Biochemist: The target is the IS66 family insertion sequence element accessory protein TnpB from Planctomycetota, possibly just one domain of it, and the binder is a 73-residue minibinder.

Target sequence: MIGLPDNVSIYLCTEPIDFRKGFDGLTGIVNGAMGHCVTGGSLFLFVNRKRDRIKALWWETGGLTLWYRRLEQGTVELPKAQQGQSQVTIDSVELAMWIAGIPLKSASVRRKRMKIA

Starting design: NNSLAEFALALGGPMSLRLTEGGRLYLPDGSVFQVDEETARQLKAVFENADRMSDKEIMEAIRKIIDDWEARQ

Here is the predicted structure of the unmutated complex.
């Protein structure tokens, strides 16, 4: 159960990235292929080629924040985007399940069947 | 409040790290440092190389950078 501000959109880049990209490189992907404004208050997620490491990028007052995590076990799903897109949109419950290694399709179905207490 | 910073902390684990572009570093043990621009550049380089480093190597590199910065204060 992971809380986000109510109006935060979460975008997962569907292309694995070279994790040598830092703030500027990731901002370039957000502004370019993903087609979003990095300062718009959304959360942007990126996965390495092995899918065992995650970077998140978001704007807060005072600048960008880069979050990094290595998974102790397993990998995260790298889903396929719709035609012509480089991202998928997920909600906070799907994000929590996805980081735990649950595929997004299964996370969505499980969320519909489970009441959030 | 549910902020993105609180969200990142809630998702944290022993191998999660957070760095702001302005040089505020959050370590897994809860330590927080606000460093200068040069030190922030060195920390950013660690994040850019982290894919090729073990957790121990990452933490040792960060600690050395912070120790050197503290010695200059």
């Amino acid at each position: 159960m992971i809380g986000l501000p109510d109006n935060v959109s979460i975008y997962l880049c569907t292309e694995p990235i070279d994790f040598r990209k830092g703030f500027d490189g990731l901002t370039g992907i957000v502004n370019g292929a993903m087609g979003h404004c990095v300062t718009g208050g959304s959360l942007f997620l990126f996965v390495n080629r092995k899918r065992d490491r995650i970077k998140a990028l978001w704007w807060e007052t005072g600048g960008l924040t880069l979050w990094y995590r290595r998974l102790e076990q397993g990998t995260v799903e790298l889903p396929k985007a719709q035609q012509g897109q480089s991202q998928v949109t997920i909600d906070s419950v799907e994000l929590a399940m996805w980081i735990a290694g649950i595929p997004l399709k299964s996370a969505s179905v499980r969320r519909k069947r489970m009441k959030i207490a | 409040n549910n902020s993105l910073a609180e969200f990142a902390l809630a998702l944290g684990g022993p191998m999660s790290l957070r760095l702001t572009e302005g040089g505020r570093l959050y370590l897994p043990d809860g330590s927080v440092f606000q460093v200068d621009e040069e030190t922030a550049r060195q920390l950013k380089a660690v994040f850019e190389n982290a894919d090729r480093m073990s957790d121990k190597e990452i933490m040792e590199a960060i600690r050395k950078i912070i120790d050197d910065w503290e010695a200059r204060q």

How does the binder sit?

Structural biologist: Every structure and outcome here is predicted by a model, with no binding measured. The binder's strand pairs with a target strand, joining the backbones of binder Leu17, Leu19 and Glu21 to target Tyr68, Leu66 and Leu64. Its first helix covers a hydrophobic patch including target Leu43, Trp58 and Trp67, while its second lies against target Phe23, Leu66 and Tyr68.

Biochemist: What does S16N do?

Structural biologist: Binder Ser16, just before the strand, only grazes target Trp67, Tyr68 and Arg69. Predicted affinity falls sharply, and the mutant has no reliable placement. Such light contacts hardly explain that, though asparagine may be too large to fit beside the paired strands.

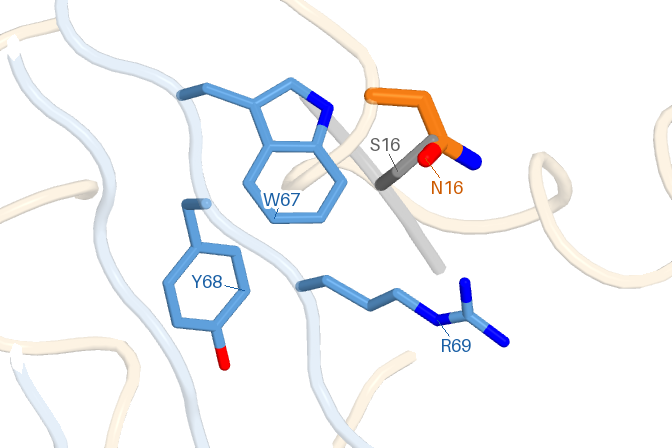
S16N overlaid on the earlier pose, with the old side chain gray, the new one orange, and target Trp67, Tyr68 and Arg69 blue. These views use one predicted model apiece and draw its polar contacts as dashes; only those that persist from model to model count as bonds in the text.

Biochemist: And K44E/A50K, in the second helix?

Structural biologist: Binder Lys44 rests on target Phe23, while binder Ala50 touches target Tyr68 and has a backbone hydrogen bond with Arg53. The pair brings a large fall in predicted affinity, leaving the binding mode uncertain. Either the charge reversal or crowding at the alanine site could be responsible.

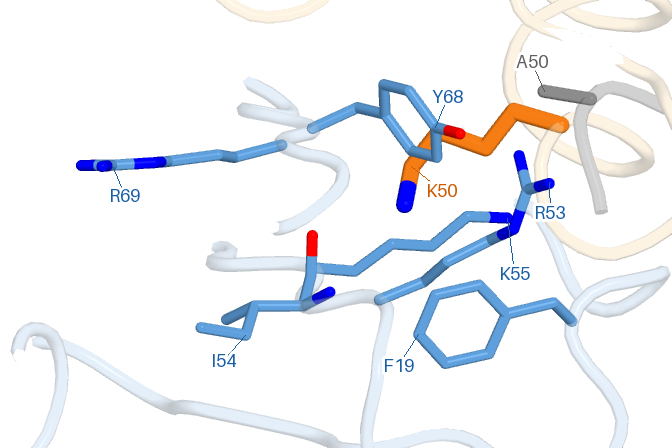
A50K overlaid on the earlier pose, near target Arg53, Lys55 and Tyr68.

Biochemist: What about M15E?

Structural biologist: Binder Met15, in a loop, lies against target Arg70, and their backbones hydrogen-bond. Predicted affinity falls steeply, with no trustworthy complex. Glutamate might seem a natural partner for arginine, but methionine's nonpolar packing may matter more here.

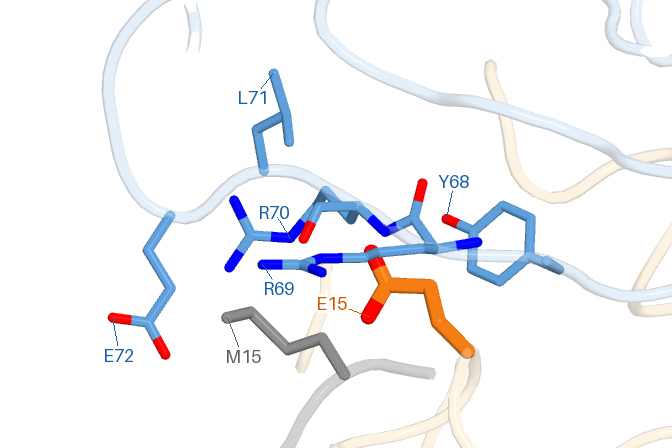
M15E overlaid on the earlier pose, beside target Arg69, Arg70 and Glu72.

Biochemist: How does S3P/G12P fare?

Structural biologist: Neither binder Ser3, in the first helix, nor Gly12, in the following loop, touches the target consistently. Predicted affinity rises greatly, and this becomes the working design. Binder Pro3 meets target Pro5, and binder Pro12 makes a backbone hydrogen bond with target Arg69. Binder Leu11 loses its own bond to that arginine, and binder Ala8 leaves target Trp67. Proline restricts the backbone and may steady the helix start or the loop, but neither mutation can be credited alone.

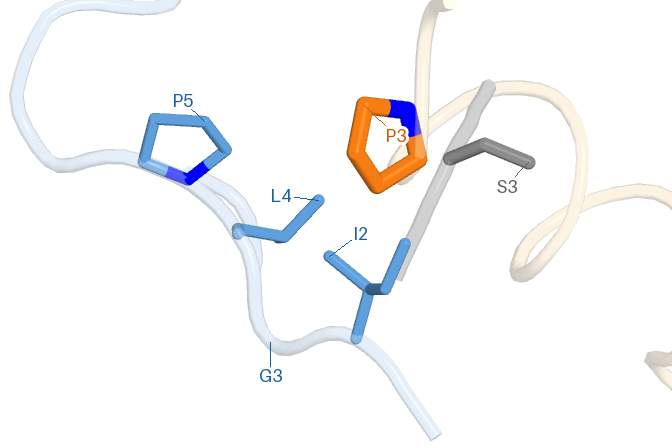
S3P beside target Ile2, Gly3, Leu4 and Pro5.

Biochemist: What happens with L17P/D51Y on that background?

Structural biologist: Binder Leu17 both touches target Tyr68 and pairs with its backbone, and binder Asp51, in a loop, contacts target Phe19. Predicted affinity falls a long way, and the model cannot settle on a pose. Proline lacks the amide hydrogen used in strand pairing, making it a plausible cause, although the tyrosine may contribute.

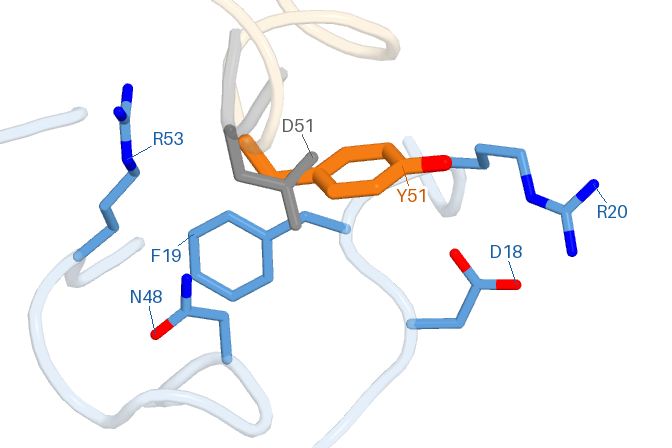
D51Y overlaid on the earlier pose, near target Phe19, Asn48 and Arg53.

Biochemist: And R18V?

Structural biologist: Arg18, in the binder's strand, lies across target Trp58 and Thr65. There is a large rise in predicted affinity, so R18V joins both prolines in the working design. Binder Val18 sits against target Trp67, as Phe7 and Ala8 of the binder now do. Binder Asn2 gains a hydrogen bond to target Thr65, though binder Met15 loses its backbone bond to target Arg70. Valine favors strands, and its compact, nonpolar shape probably lets the first helix close around the tryptophan.

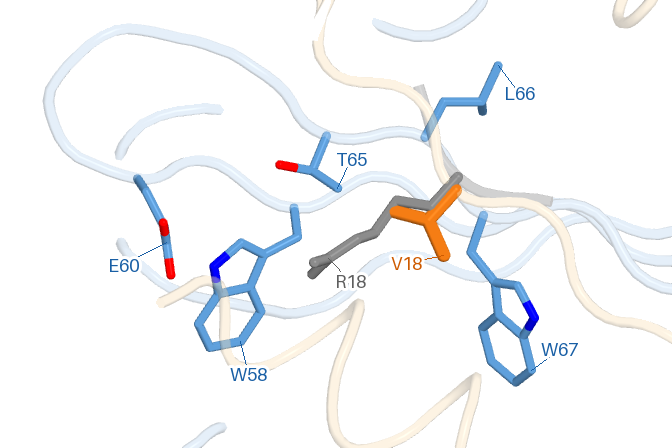
R18V with target Trp58, Thr65 and Trp67.

Biochemist: What comes of D68E?

Structural biologist: Binder Asp68, in the third helix, has no lasting target contact. Predicted affinity is essentially unchanged, and the mutation is not carried forward. Glutamate also stays clear of the target and keeps the charge, which likely explains the result.

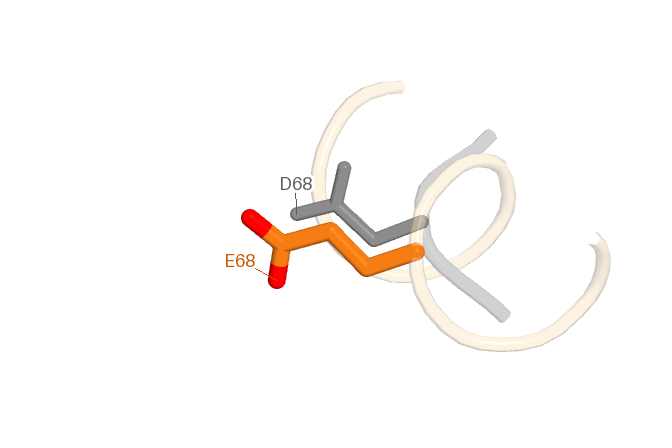
D68E, with no target residue near enough to draw.

Biochemist: How about S16L/E48D?

Structural biologist: Binder Ser16 now nestles against target Trp67 and hydrogen-bonds to it and to Arg69. Glu48, in the binder's second helix, touches target Arg20 and Gly22. Predicted affinity falls heavily, without a dependable pose. Leucine adds bulk and removes the hydroxyl, while aspartate has a shorter reach, and either could hurt.

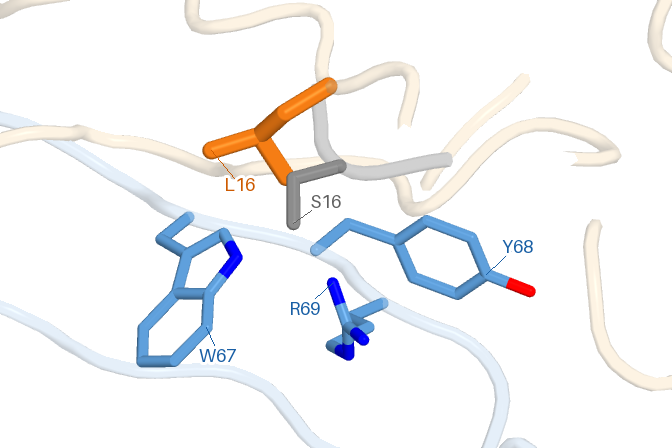
S16L overlaid on the earlier pose, beside target Trp67, Tyr68 and Arg69.

Biochemist: What does L19E do?

Structural biologist: Leu19, in the binder's strand, pairs with the backbone of target Leu66. This mutant's predicted affinity falls sharply, and its placement is unresolved. Glutamate could make the same backbone bond, so the likely problem is a charge in the nonpolar surroundings of target Phe23 and Leu66.

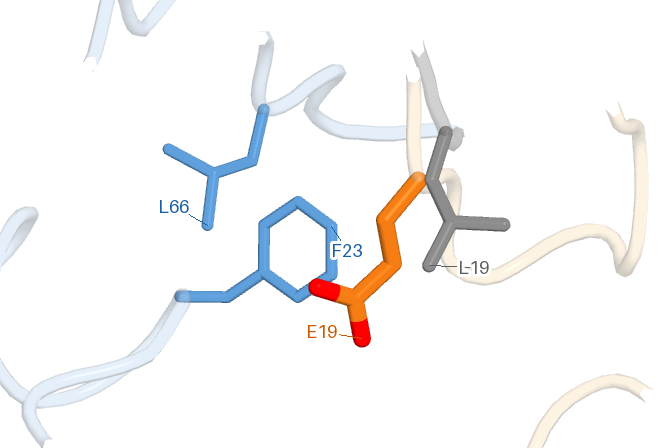
L19E near target Phe23 and Leu66.

Biochemist: And R52A?

Structural biologist: Binder Arg52, in the loop after the second helix, sits near another positive charge, target Arg20. Predicted affinity falls, though less severely than with L19E. Alanine makes no persistent contact. Binder Asp51 gains a salt bridge to target Arg53 and binder Glu21 a hydrogen bond to the backbone of target Leu64, while binder Pro14 loses its backbone bond to target Arg69. Removing a repulsion ought to help, so the contacts do not clearly explain this.

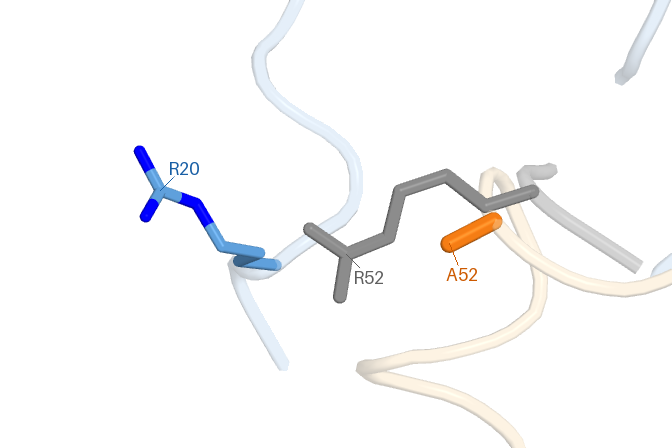
R52A beside target Arg20.

Biochemist: What about L4H/P14Y?

Structural biologist: Leu4, in the binder's first helix, sits among target Leu43, Trp58, Thr65 and Trp67. Binder Pro14, in the loop, touches target Arg70 and Glu72 besides bonding to Arg69. A steep fall in predicted affinity follows, and no convincing complex emerges. Histidine may be too polar for that patch, or the loop may need its proline.

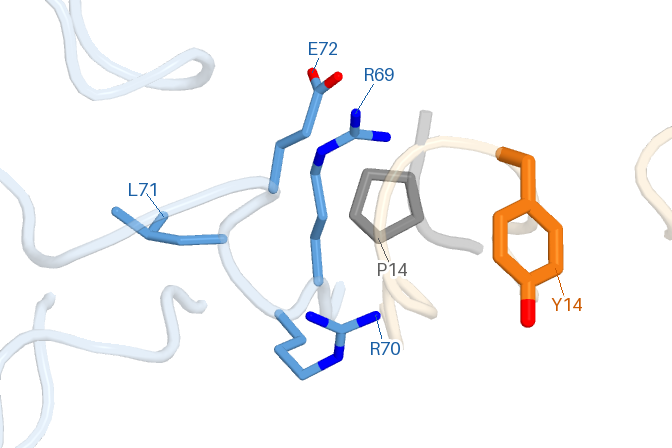
P14Y overlaid on the earlier pose, near target Arg69, Arg70 and Glu72.

Biochemist: And P14E by itself?

Structural biologist: That replaces the same proline against target Arg69, Arg70 and Glu72. Predicted affinity falls far below that of the working design. Binder Glu14 touches target Arg69 and Leu71 but lacks the backbone bond. Farther off, binder Asp51 trades packing against target Arg53 for a salt bridge and nears the like-charged target Asp52. Proline probably holds the loop in a shape that suits the target.

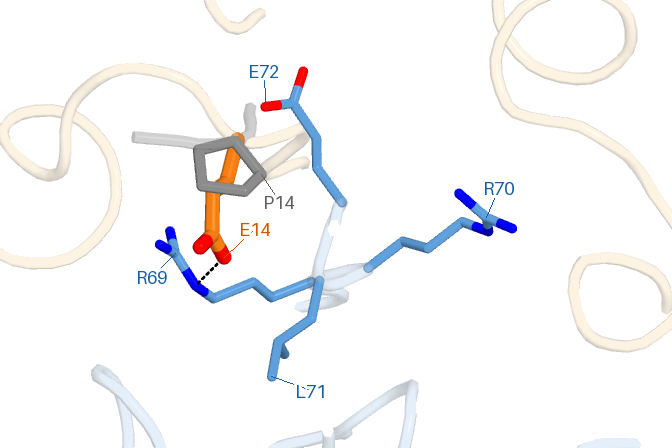
P14E with target Arg69, Arg70, Leu71 and Glu72.

Biochemist: How does L19Y/A50I turn out?

Structural biologist: Binder Leu19 pairs with target Leu66, and binder Ala50 contacts target Arg53 and Tyr68. Predicted affinity falls greatly. Those contacts survive, binder Tyr19 reaches target Phe23, and binder Thr20 gains contacts with target Gly63 and Thr65. However, binder Pro14 loses its hold on target Arg69 and Arg70, and binder Glu48 leaves target Arg20. The added bulk may win local contacts by displacing the binder elsewhere.

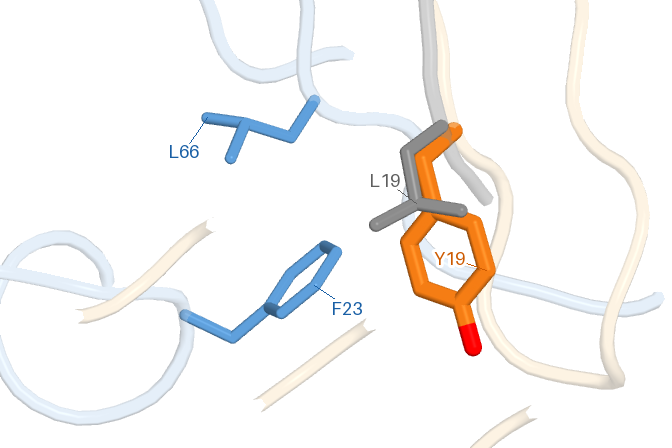
L19Y beside target Phe23 and Leu66.

Biochemist: What happens with N2L?

Structural biologist: Binder Asn2, just ahead of the first helix, touches target Glu60 and hydrogen-bonds to Thr65. With leucine, predicted affinity falls sharply and the pose becomes uncertain. Leucine is similar in size but its side chain cannot hydrogen-bond, suggesting that the polar amide matters.

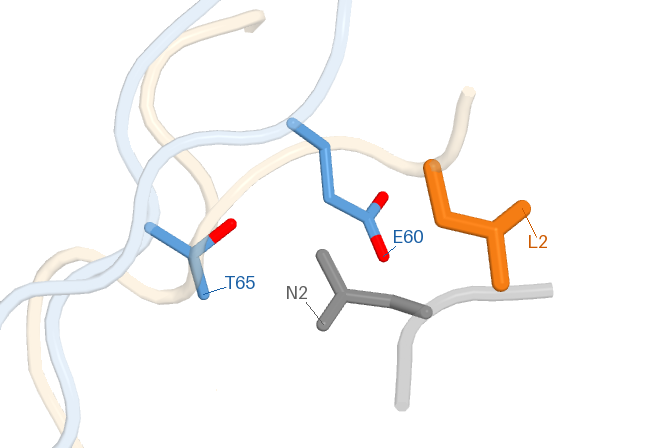
N2L overlaid on the earlier pose, near target Glu60 and Thr65.

Biochemist: And K44V/D51Y?

Structural biologist: Binder Lys44 leans on target Phe23, while binder Asp51 touches target Phe19 and Arg53 and hydrogen-bonds to Asn48. The fall in predicted affinity is large. Valine still meets target Phe23, and tyrosine contacts target Phe19 and Arg20 with a backbone bond to Arg53, but the Asn48 bond is gone. Binder Pro14, Phe47 and Met53 lose backbone bonds to the target, although binder Glu21 gains contacts. Those lost bonds may be the cost, with neither mutation isolated as the cause.

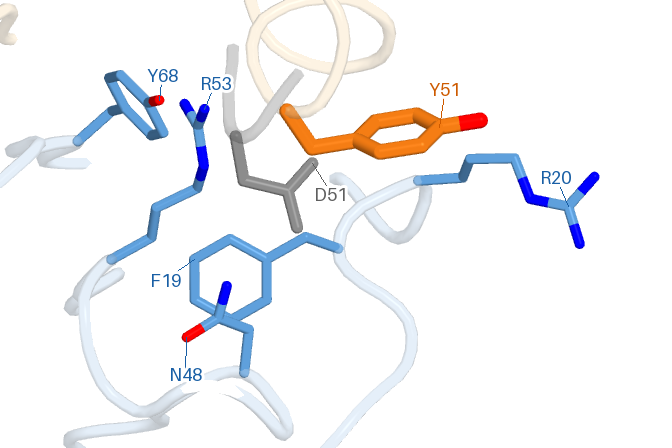
D51Y among target Phe19, Arg20, Asn48 and Arg53.

Biochemist: What does N2P/S16Q do?

Structural biologist: Binder Asn2 hydrogen-bonds to target Thr65, and binder Ser16 to target Trp67 and Arg69. Predicted affinity falls steeply, and the binder cannot be placed with confidence. Proline removes the amide, and glutamine may crowd the serine's site. Both positions suffered from single mutations, so both could contribute.

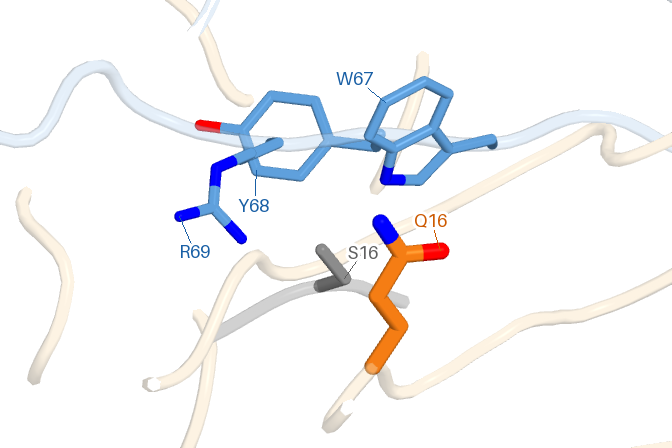
S16Q overlaid on the earlier pose, beside target Trp67, Tyr68 and Arg69.

Biochemist: How about N2F/P12I?

Structural biologist: Binder Asn2 contacts target Glu60 and Thr65, and binder Pro12 has its backbone bond with target Arg69. Predicted affinity falls by a wide margin. Phenylalanine lies against target Leu4, Val8 and Trp58 instead, while isoleucine finds no stable partner. Binder Phe7 trades target Leu95 for Leu43 and Trp58, and binder Ala8 loses target Trp67. The aromatic ring may draw the first helix out of position, or a looser loop may let it slip.

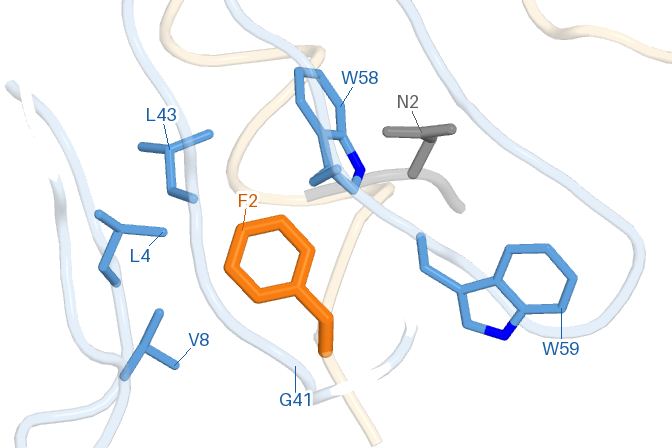
N2F near target Leu4, Val8 and Trp58, with the old binder overlaid on the new pose.

Biochemist: Which design comes out best overall?

Structural biologist: The one carrying S3P/G12P/R18V, with a confidently modelled interface and predicted affinity far above the start.

Final design: NNPLAEFALALPGPMSLVLTEGGRLYLPDGSVFQVDEETARQLKAVFENADRMSDKEIMEAIRKIIDDWEARQ

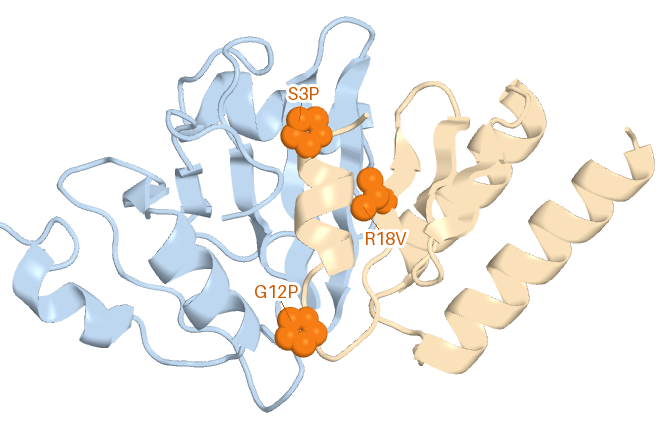
The final complex, with the target pale blue, the binder pale orange, and the S3P/G12P/R18V side chains as orange spheres.

Biochemist: So what does this target want from a binder?

Structural biologist: The predictions favor backbone pairing with target Leu64, Leu66 and Tyr68, from a binder strand that keeps Leu17 and Leu19. They favor nonpolar packing around target Trp67, supplied by a compact Val18 together with Leu4, Phe7, Ala8 and Leu11 of the binder. Nearby, the binder does best with small hydrogen-bonding side chains at Asn2 and Ser16, with Pro14 beside target Arg69, and with Pro3 and Pro12, which are supported only as a pair.

Across the strand, the favored design keeps binder Phe47, Ala50 and Ile58 on target Tyr68, binder Lys44 on target Phe23, and binder Asp51 and Asp55 bonded to target Asn48 and Arg70 respectively, though none of these is varied alone. The predictions argue against glutamate at binder positions 14, 15 and 19, enlarging Ser16, making position 2 hydrophobic, trimming Arg52 to alanine, or adding bulk that gains local contacts at the expense of backbone hydrogen bonds.